Substitutions in a minibinder against a nuclear transport factor 2 family protein

The target was a nuclear transport factor 2 family protein from Bacteroidota, possibly a single domain of it.

Target sequence: MKHFILAFSFFVSIAVAAQVRTTPDSIAVKSISGIVNKMLDILSGEKGKIRDWNALSNLFLSTATFTCLNHPNDSMPKAVETVSLTEFIQLLHDEYYENGYLEYETGSVINQYNGIATVFQSFYGKDSEDKEERGINTYQLVFFDSRWWIASVLWTTASNGVAIPKKYLKKYVFGRTDTKKP

Starting binder: DKDLAFTMARILLGGYGRMSPRRIYKILRRLYDVTKDPAEVAALMRRYADPDEYDEELRALLKELEEAA

Computed backbone of the complex, before any changes:
């Protein structure tokens, strides 16, 4: 981490130049669907992709929490793990992600009201060994400073055999579709 | 940080059953190398990896950890 932080500063300069060509993150945070899918786009990449950690960090409130509901083996009780944004970024530096990882949305249910929102996002995931996983990412979001911010992420997977309900495999938006200027 | 290393390992291993035994071994080996805590790594291994699905490499790792504890 410490040595990577120094390289990260240098890398931010290079990433800014690359982003001028694709400036999608400034557009992505203007909508609820945009910001949650931008997170998945940054997480996803072939082995050797240099991820834009500044762009990832910019999606979240600095106080954001990331909570996983784990499914240990069948004979053990479920477990809950929570990390901060900094710790989540450390997790994403694990060989598991760096050797190649793909995650994309397969459906979502968005609820919104007056500058806050919740999302249940079903996803498909595939790792560098071509092992597949499906699950649900949930988000709490706030519209502030003319854009959306992710305040929290809570997720779990179908690894224990509980199928994702069909309603999360389609796209639904409840609440006003015309949010105040995102 | 030892606590964070265990937290991250538990998050990764929470998807066990989709990972190959080799991938599980590498996660546990990195965790042991960082934490130097064989008893706690063995406990985590037993909780997050089904003993009925261990290959020879995972069984050998568990034995190594138990002997080092």
């Amino acid at each position: 981490m410490k040595h990577f932080i120094l390289a990260f500063s240098f890398f931010v300069s290079i990433a800014v130049a690359a982003q001028v060509r694709t400036t999608p993150d400034s557009i992505a945070v203007k909508s609820i669907s945009g910001i949650v899918n931008k997170m998945l786009d940054i997480l996803s990449g072939e082995k050797g992709k240099i991820r834009d950690w500044n762009a990832l960090s910019n999606l979240f409130l600095s106080t954001a929490t990331f909570t996983c509901l784990n499914h240990p083996n069948d004979s053990m009780p479920k477990a809950v793990e929570t990390v901060s944004l900094t710790e989540f970024i450390q997790l994403l530096h694990d060989e598991y992600y760096e050797n190649g990882y793909l995650e994309y949305e397969t459906g979502s249910v968005i609820n919104q009201y007056n500058g806050i929102a919740t999302v249940f996002q079903s996803f498909y995931g595939k790792d560098s060994e071509d092992k597949e996983e499906r699950g649900i990412n949930t988000y709490q979001l706030v519209f502030f400073d003319s854009r959306w911010w992710i305040a929290s992420v809570l997720w779990t997977t179908a690894s224990n055999g509980v199928a994702i309900p069909k309603k999360y495999l389609k796209k639904y938006v409840f609440g006003r579709t015309d949010t105040k200027k995102p | 940080d030892k606590d964070l290393a265990f937290t991250m390992a538990r998050i990764l291993l929470g998807g066990y059953g989709r990972m190959s035994p080799r991938r599980i071994y590498k996660i546990l080996r990195r965790l042991y190398d960082v934490t130097k805590d064989p008893a706690e790594v063995a406990a985590l291994m037993r909780r997050y990896a089904d003993p009925d699905e261990y290959d020879e490499e995972l069984r050998a790792l568990l034995k190594e950890l138990e002997e080092a504890a």

All structures and binding effects here were computed, and none was measured.

Trial 1 made R18K and K26L in the binder and scored level with the starting design, which remained the incumbent. Lysine at loop position 18 kept the positive charge and, like arginine, only grazed target K131. Leucine in helix 2 gave up K26's salt bridge to target E95, which therefore seemed dispensable.

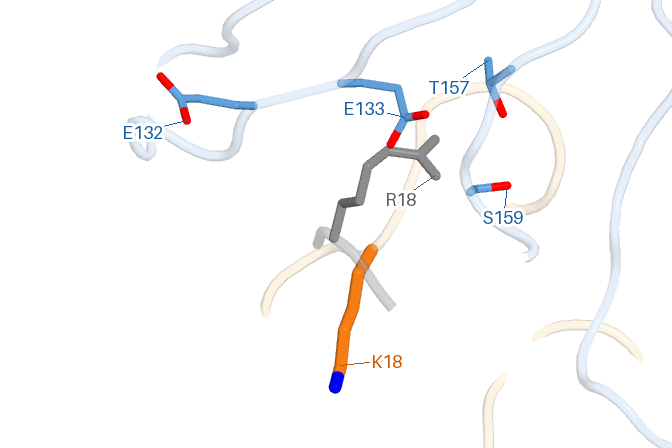
R18K near target E132, E133, T157 and S159, with the old side chain gray, the new one orange and target residues blue. The close-ups each come from a single predicted structure, whose polar contacts are dashed; the description keeps to bonds found in a majority of the models.

Trial 2 combined G14Y, R23Y and R30H, for a predicted loss. Y14 in helix 1 added contact with target N70 and P72, but binder R10 lost its hydrogen bond to N70. Y23 still lay against target Y96 and E129, without arginine's salt bridges to D127 and E129, and H30 lost those to D94 and E95. Removing positive charge opposite this acidic surface was a plausible cause.

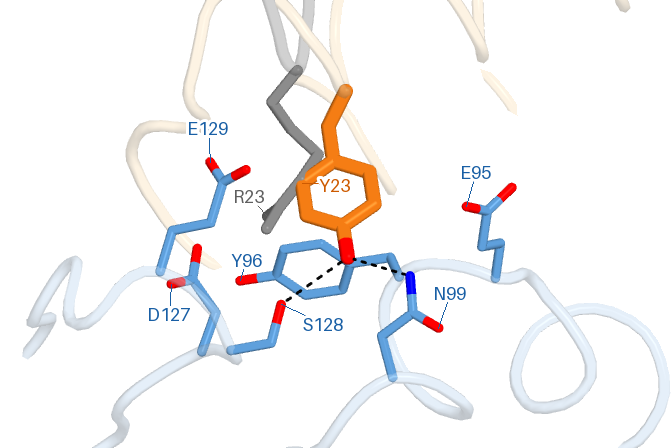
R23Y with target E95, Y96, N99, D127, S128 and E129.

In trial 3, R10K and R47G left the score essentially unchanged and were not kept. K10 reproduced arginine's salt bridge to target E81 and backbone hydrogen bond to N70. G47 in helix 3 lost contact with target M76 but bonded to N73 through its backbone, which may explain why the side chain could go.

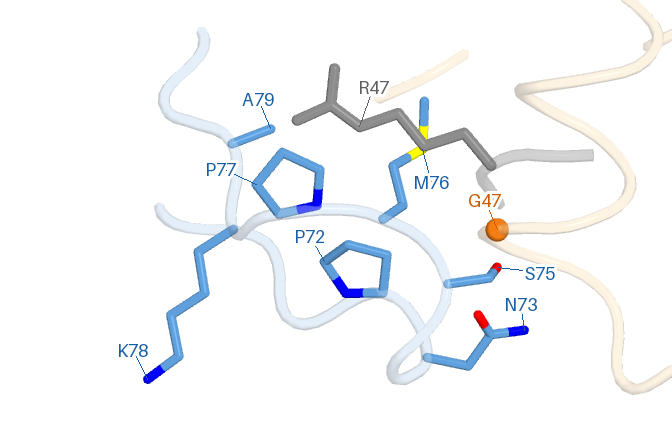
R47G beside target P72, N73, M76 and P77.

R10N with Y48L, in trial 4, scored below the incumbent. N10 still hydrogen-bonded to target N70 and E81 but, being neutral, formed no salt bridge. L48 traded target P72 for N73 and M76, while binder R47 lost its bond to N73. Since lysine had been tolerated, charge at position 10 may have mattered, though Y48L could equally have been responsible.

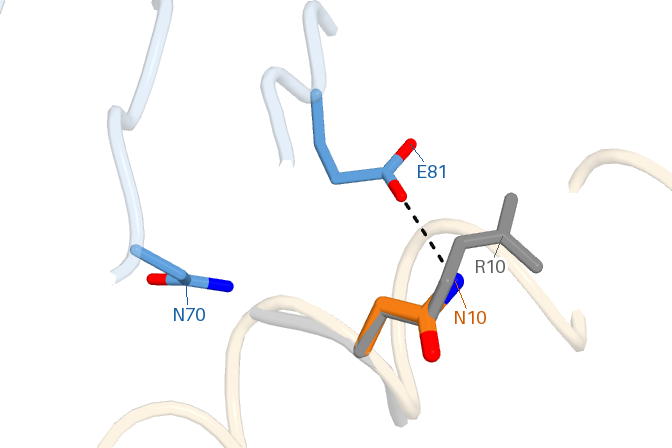
R10N with target N70 and E81.

Trial 5 introduced L12P, R18L and Y48L, and the predicted loss was large. No reliable placement of the binder emerged, so the new contacts could not be read. L12 had rested against target L91, D94, Y96 and Y97. Proline was the leading suspect, because it would shrink that nonpolar contact and disrupt the backbone hydrogen bonding of helix 1.

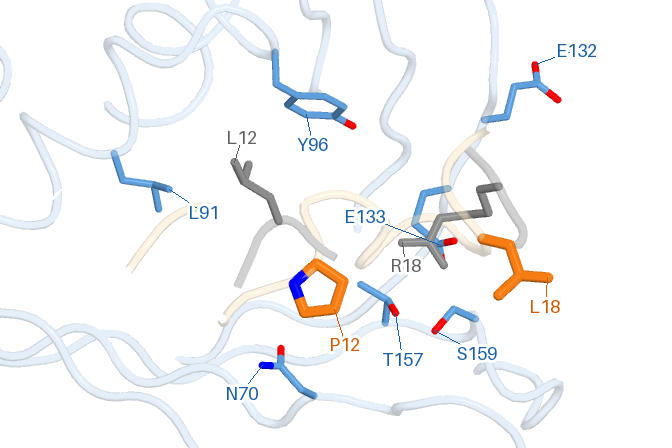
R18L and L12P, laid onto the earlier design's pose, with target L91, Y96, E132 and E133.

Trial 6, R18N with V34A, gave a predicted gain and became the incumbent. N18 settled against target K131, which arginine had only brushed, and binder G14 gained a backbone hydrogen bond with target H71. Position 34 in helix 2 had no lasting target contact with either side chain. A neutral polar residue may suit K131 better than arginine or lysine, although the two substitutions were not separated.

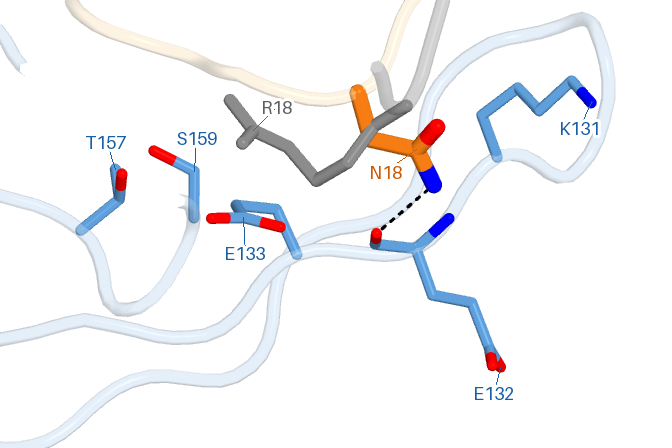
R18N with target K131, E132, E133, T157 and S159.

M8Q, R46Y and L62R scored on a par with the new incumbent in trial 7 and were set aside. Q8 in helix 1 kept methionine's contact with target L91, and its amide added hydrogen bonds to Q90 and the E87 backbone. Y46 retained the backbone bond to target N73 and reached M76, while position 62 stayed off the interface. Lost contacts, including binder G14's bond to target H71, may have offset the additions.

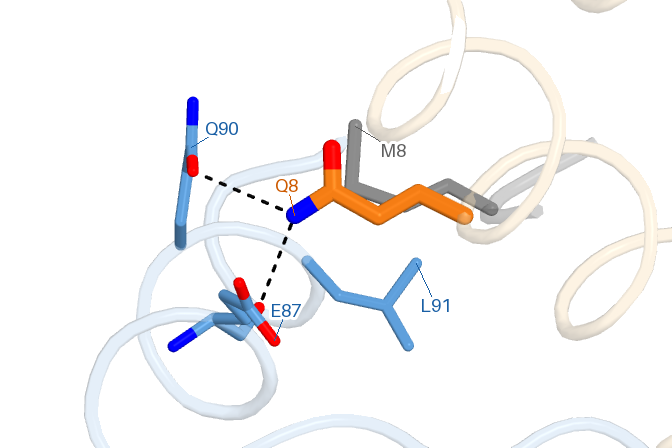
M8Q with target E87, Q90 and L91.

Trial 8 made M8Q, Y16M and P21A and scored above the incumbent, so all three were carried forward. Q8 bonded as in the previous trial. In the loop after helix 1, Y16 had touched target Y96 and hydrogen-bonded to Y97. M16 gave up that bond but fitted among Y96, Y101, G125 and E133, perhaps helped by its flexibility. Position 21 made no persistent target contact. M8Q had brought no gain with its earlier partners, which pointed toward Y16M without excluding P21A.

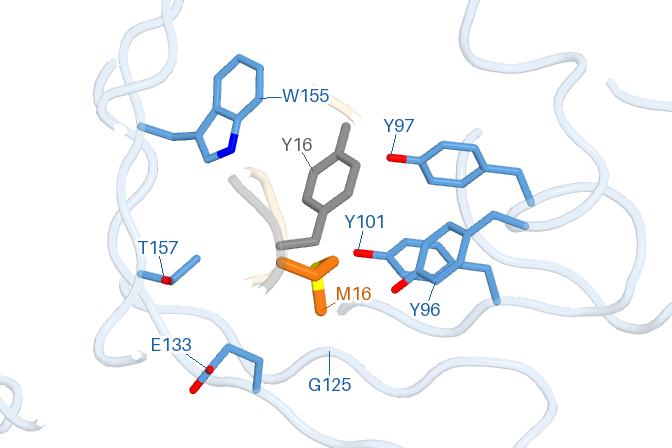
Y16M among target Y96, Y97, Y101, G125 and E133.

A predicted loss followed Q8M, M16F and M45F in trial 9. M8 could not make glutamine's hydrogen bonds, and position 45 lay off the interface. F16 touched the same target residues as methionine, yet binder G15 lost its backbone bond to target W155 and binder N18 left target K131. A rigid ring may have suited this loop less well, consistent with the earlier tyrosine, but its effect was not isolated.

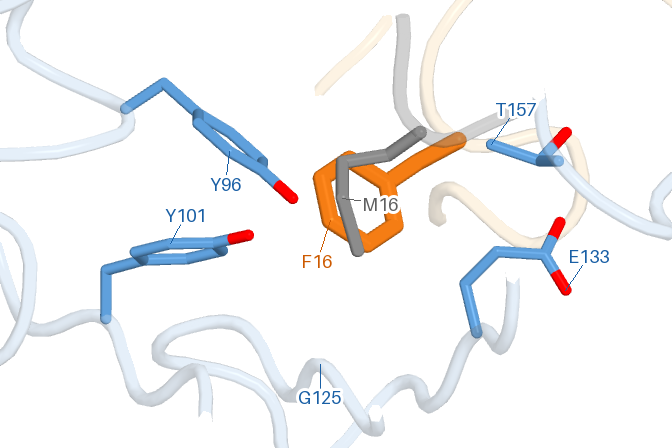
M16F with target Y96, Y101, G125 and E133.

Trial 10, P38A with K63E, produced neither a predicted gain nor a loss, and the incumbent stood. These positions, in helices 3 and 4, did not engage the target before or after, which probably explained why even a charge reversal was tolerated.

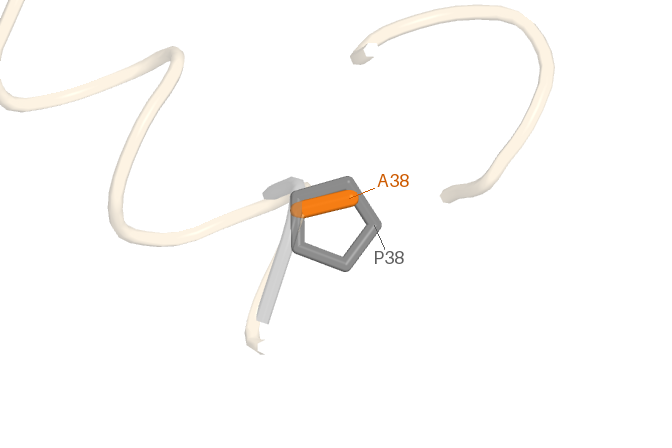
P38A, with no target residue close enough to be drawn.

With A5E and M19L, trial 11 roughly tied the incumbent and was not adopted. Position 5 remained clear of the target. L19 in the loop leaned on target Y96 as methionine had, suggesting that either aliphatic side chain could cover the ring.

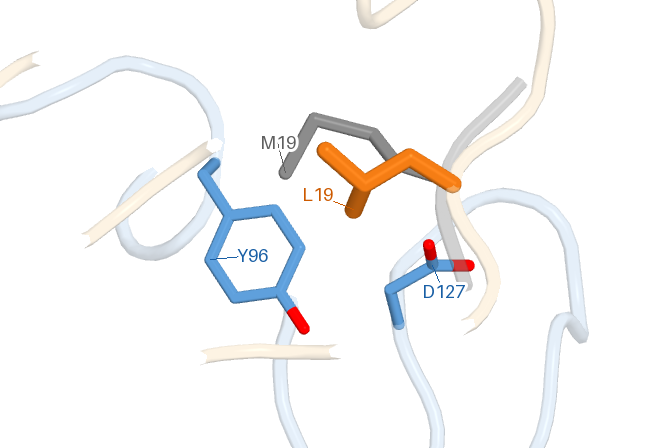
M19L with target Y96 and D127.

Trial 12 made R46Y and L62R, with no appreciable change in score or change of incumbent. Y46 again added contact with target M76, and R62 made none. The hydrogen bond to target N73 came from the binder's backbone, so it apparently did not need arginine.

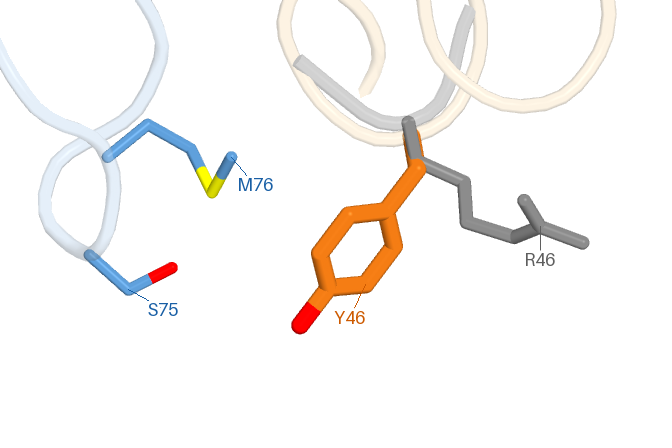
R46Y beside target S75 and M76.

M19F, R23F and R46S scored far below the incumbent in trial 13. F19 still met target Y96, and S46 kept the backbone bond to N73. F23 lay against target Y96 and E129 but could not replace arginine's salt bridge, now with E95. As in trial 2, an uncharged ring at position 23 accompanied a loss, suggesting a preference for positive charge. Crowding of the two new rings around Y96 was also possible.

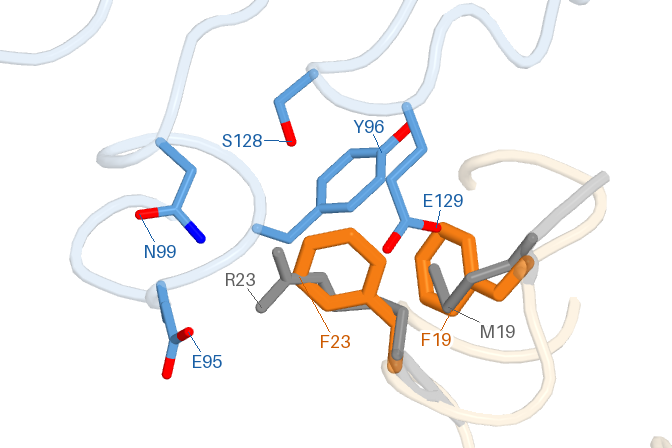
R23F and M19F with target E95, Y96, N99, S128 and E129.

Trial 14 brought L12I, M19D and R46Q together for a large predicted loss, and the binder shifted on the target. Branched I12 touched target Y96 but lost L91, and binder Q8 lost its bonds to target E87 and Q90. D19 abandoned target Y96, plausibly because a short carboxylate suits neither an aromatic face nor its acidic surroundings. Q46 kept the bond to target N73, making the other two substitutions the likelier causes.

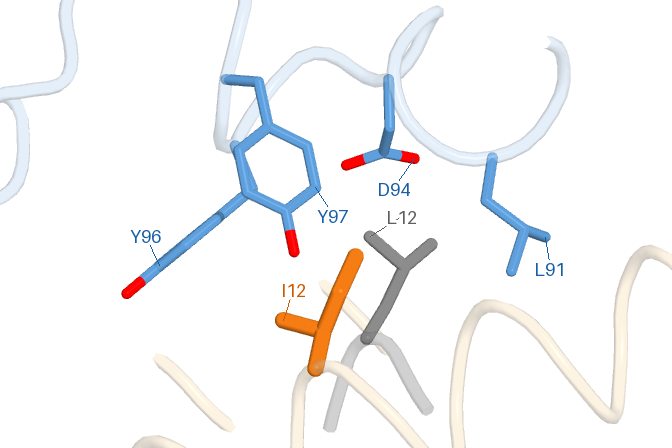
L12I with target L91, D94, Y96 and Y97.

In trial 15, L4W, I11T and A49L scored far below the incumbent. W4 touched target E87 as leucine had, and L49 gained a backbone bond to N73. I11 in helix 1 had spanned target E81, V83, L91 and W155, whereas the smaller, more polar T11 reached only L91 and W155. Underfilling this largely hydrophobic patch was a likely contributor, and binder Q8 also lost its hydrogen bonds.

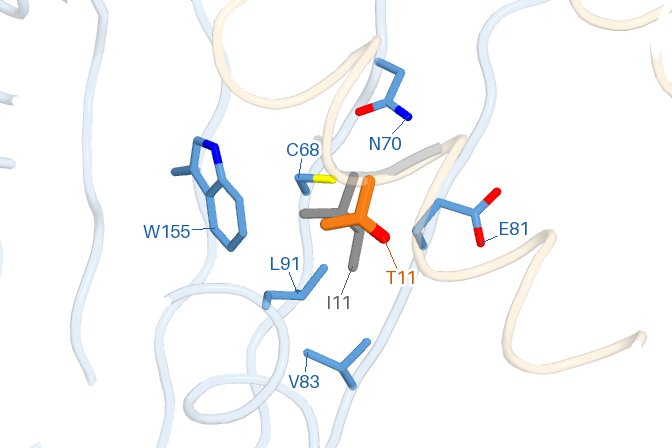
I11T with target C68, E81, V83, L91 and W155.

Q8T, L12Q and G17H led to a large predicted loss in trial 16. The shorter T8 touched target L91 without glutamine's hydrogen bonds. Q12 bonded to target D94 but left L91 and Y97. H17 added bonds to target E133, which glycine had scarcely reached, while binder I11 and G15 lost target W155. The new polar contacts appeared to be poor compensation for the lost hydrophobic ones.

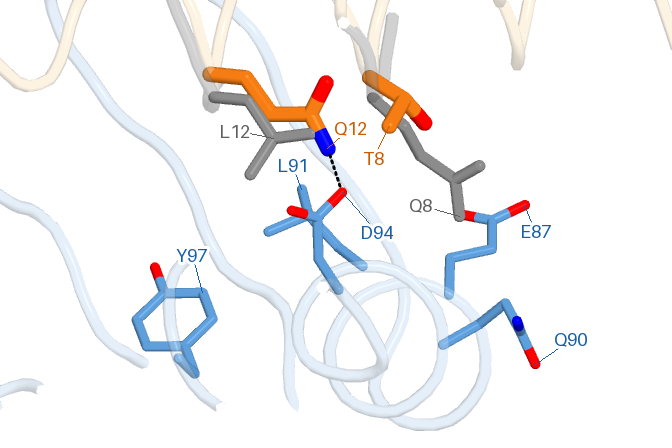
L12Q and Q8T with target E87, Q90, L91, D94 and Y97.

Trial 17 made R22E, R47K and A49V and scored far below the incumbent. In helix 2, R22's salt bridge to target E129 gave way to like charges in close proximity. K47 kept only target P77, losing P72, M76 and the N73 bonds, and V49 merely brushed M76. Repulsion at position 22 was a plausible cause. The N73 bonds may also have mattered, since the tolerated G47 had preserved them.

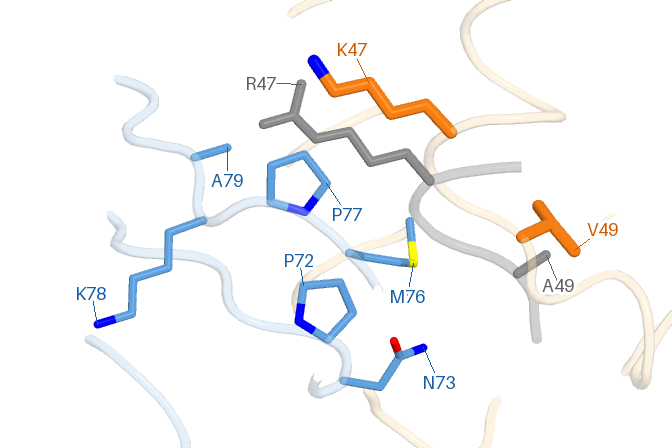
R47K and A49V with target P72, N73, M76, P77, K78 and A79.

The best design came from trial 8 and carried M8Q, Y16M, R18N, P21A and V34A. It scored above the start, with a confidently predicted interface.

Final binder: DKDLAFTQARILLGGMGNMSARRIYKILRRLYDATKDPAEVAALMRRYADPDEYDEELRALLKELEEAA

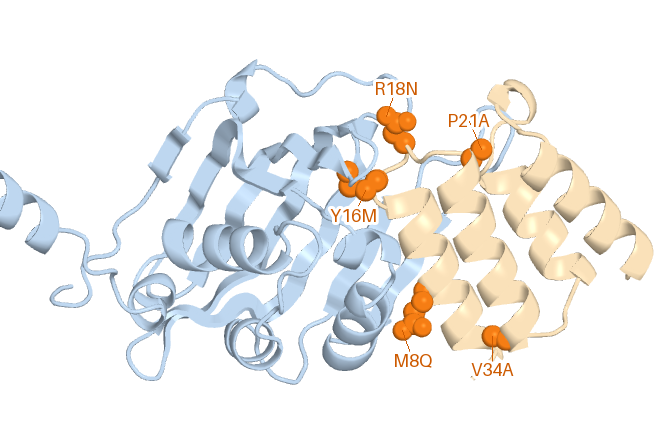
The final complex, with the target pale blue, the binder pale orange and side chains that differ from the start as orange spheres.

Although no substitution was tested alone, the predictions favored a hydrophobic center: binder I11 and L12 against target V83, L91, Y97 and W155, flexible M16 between target Y96 and Y101, and methionine or leucine at binder position 19 over Y96. Around it they favored positive charge, with arginine or lysine at binder position 10 for target E81 and arginines at 22 and 23 for target E129 and E95. Neutral amides fitted at binder position 18, beside target K131, and at 8, beside target E87 and Q90. Binder positions 46 and 47 tolerated some very different side chains while their backbone bonds to target N73 held.

The predictions argued against proline or polar residues in the hydrophobic center, replacing L12 even with isoleucine, aromatic rings at binder positions 16 and 23, and acidic residues at 19 and 22.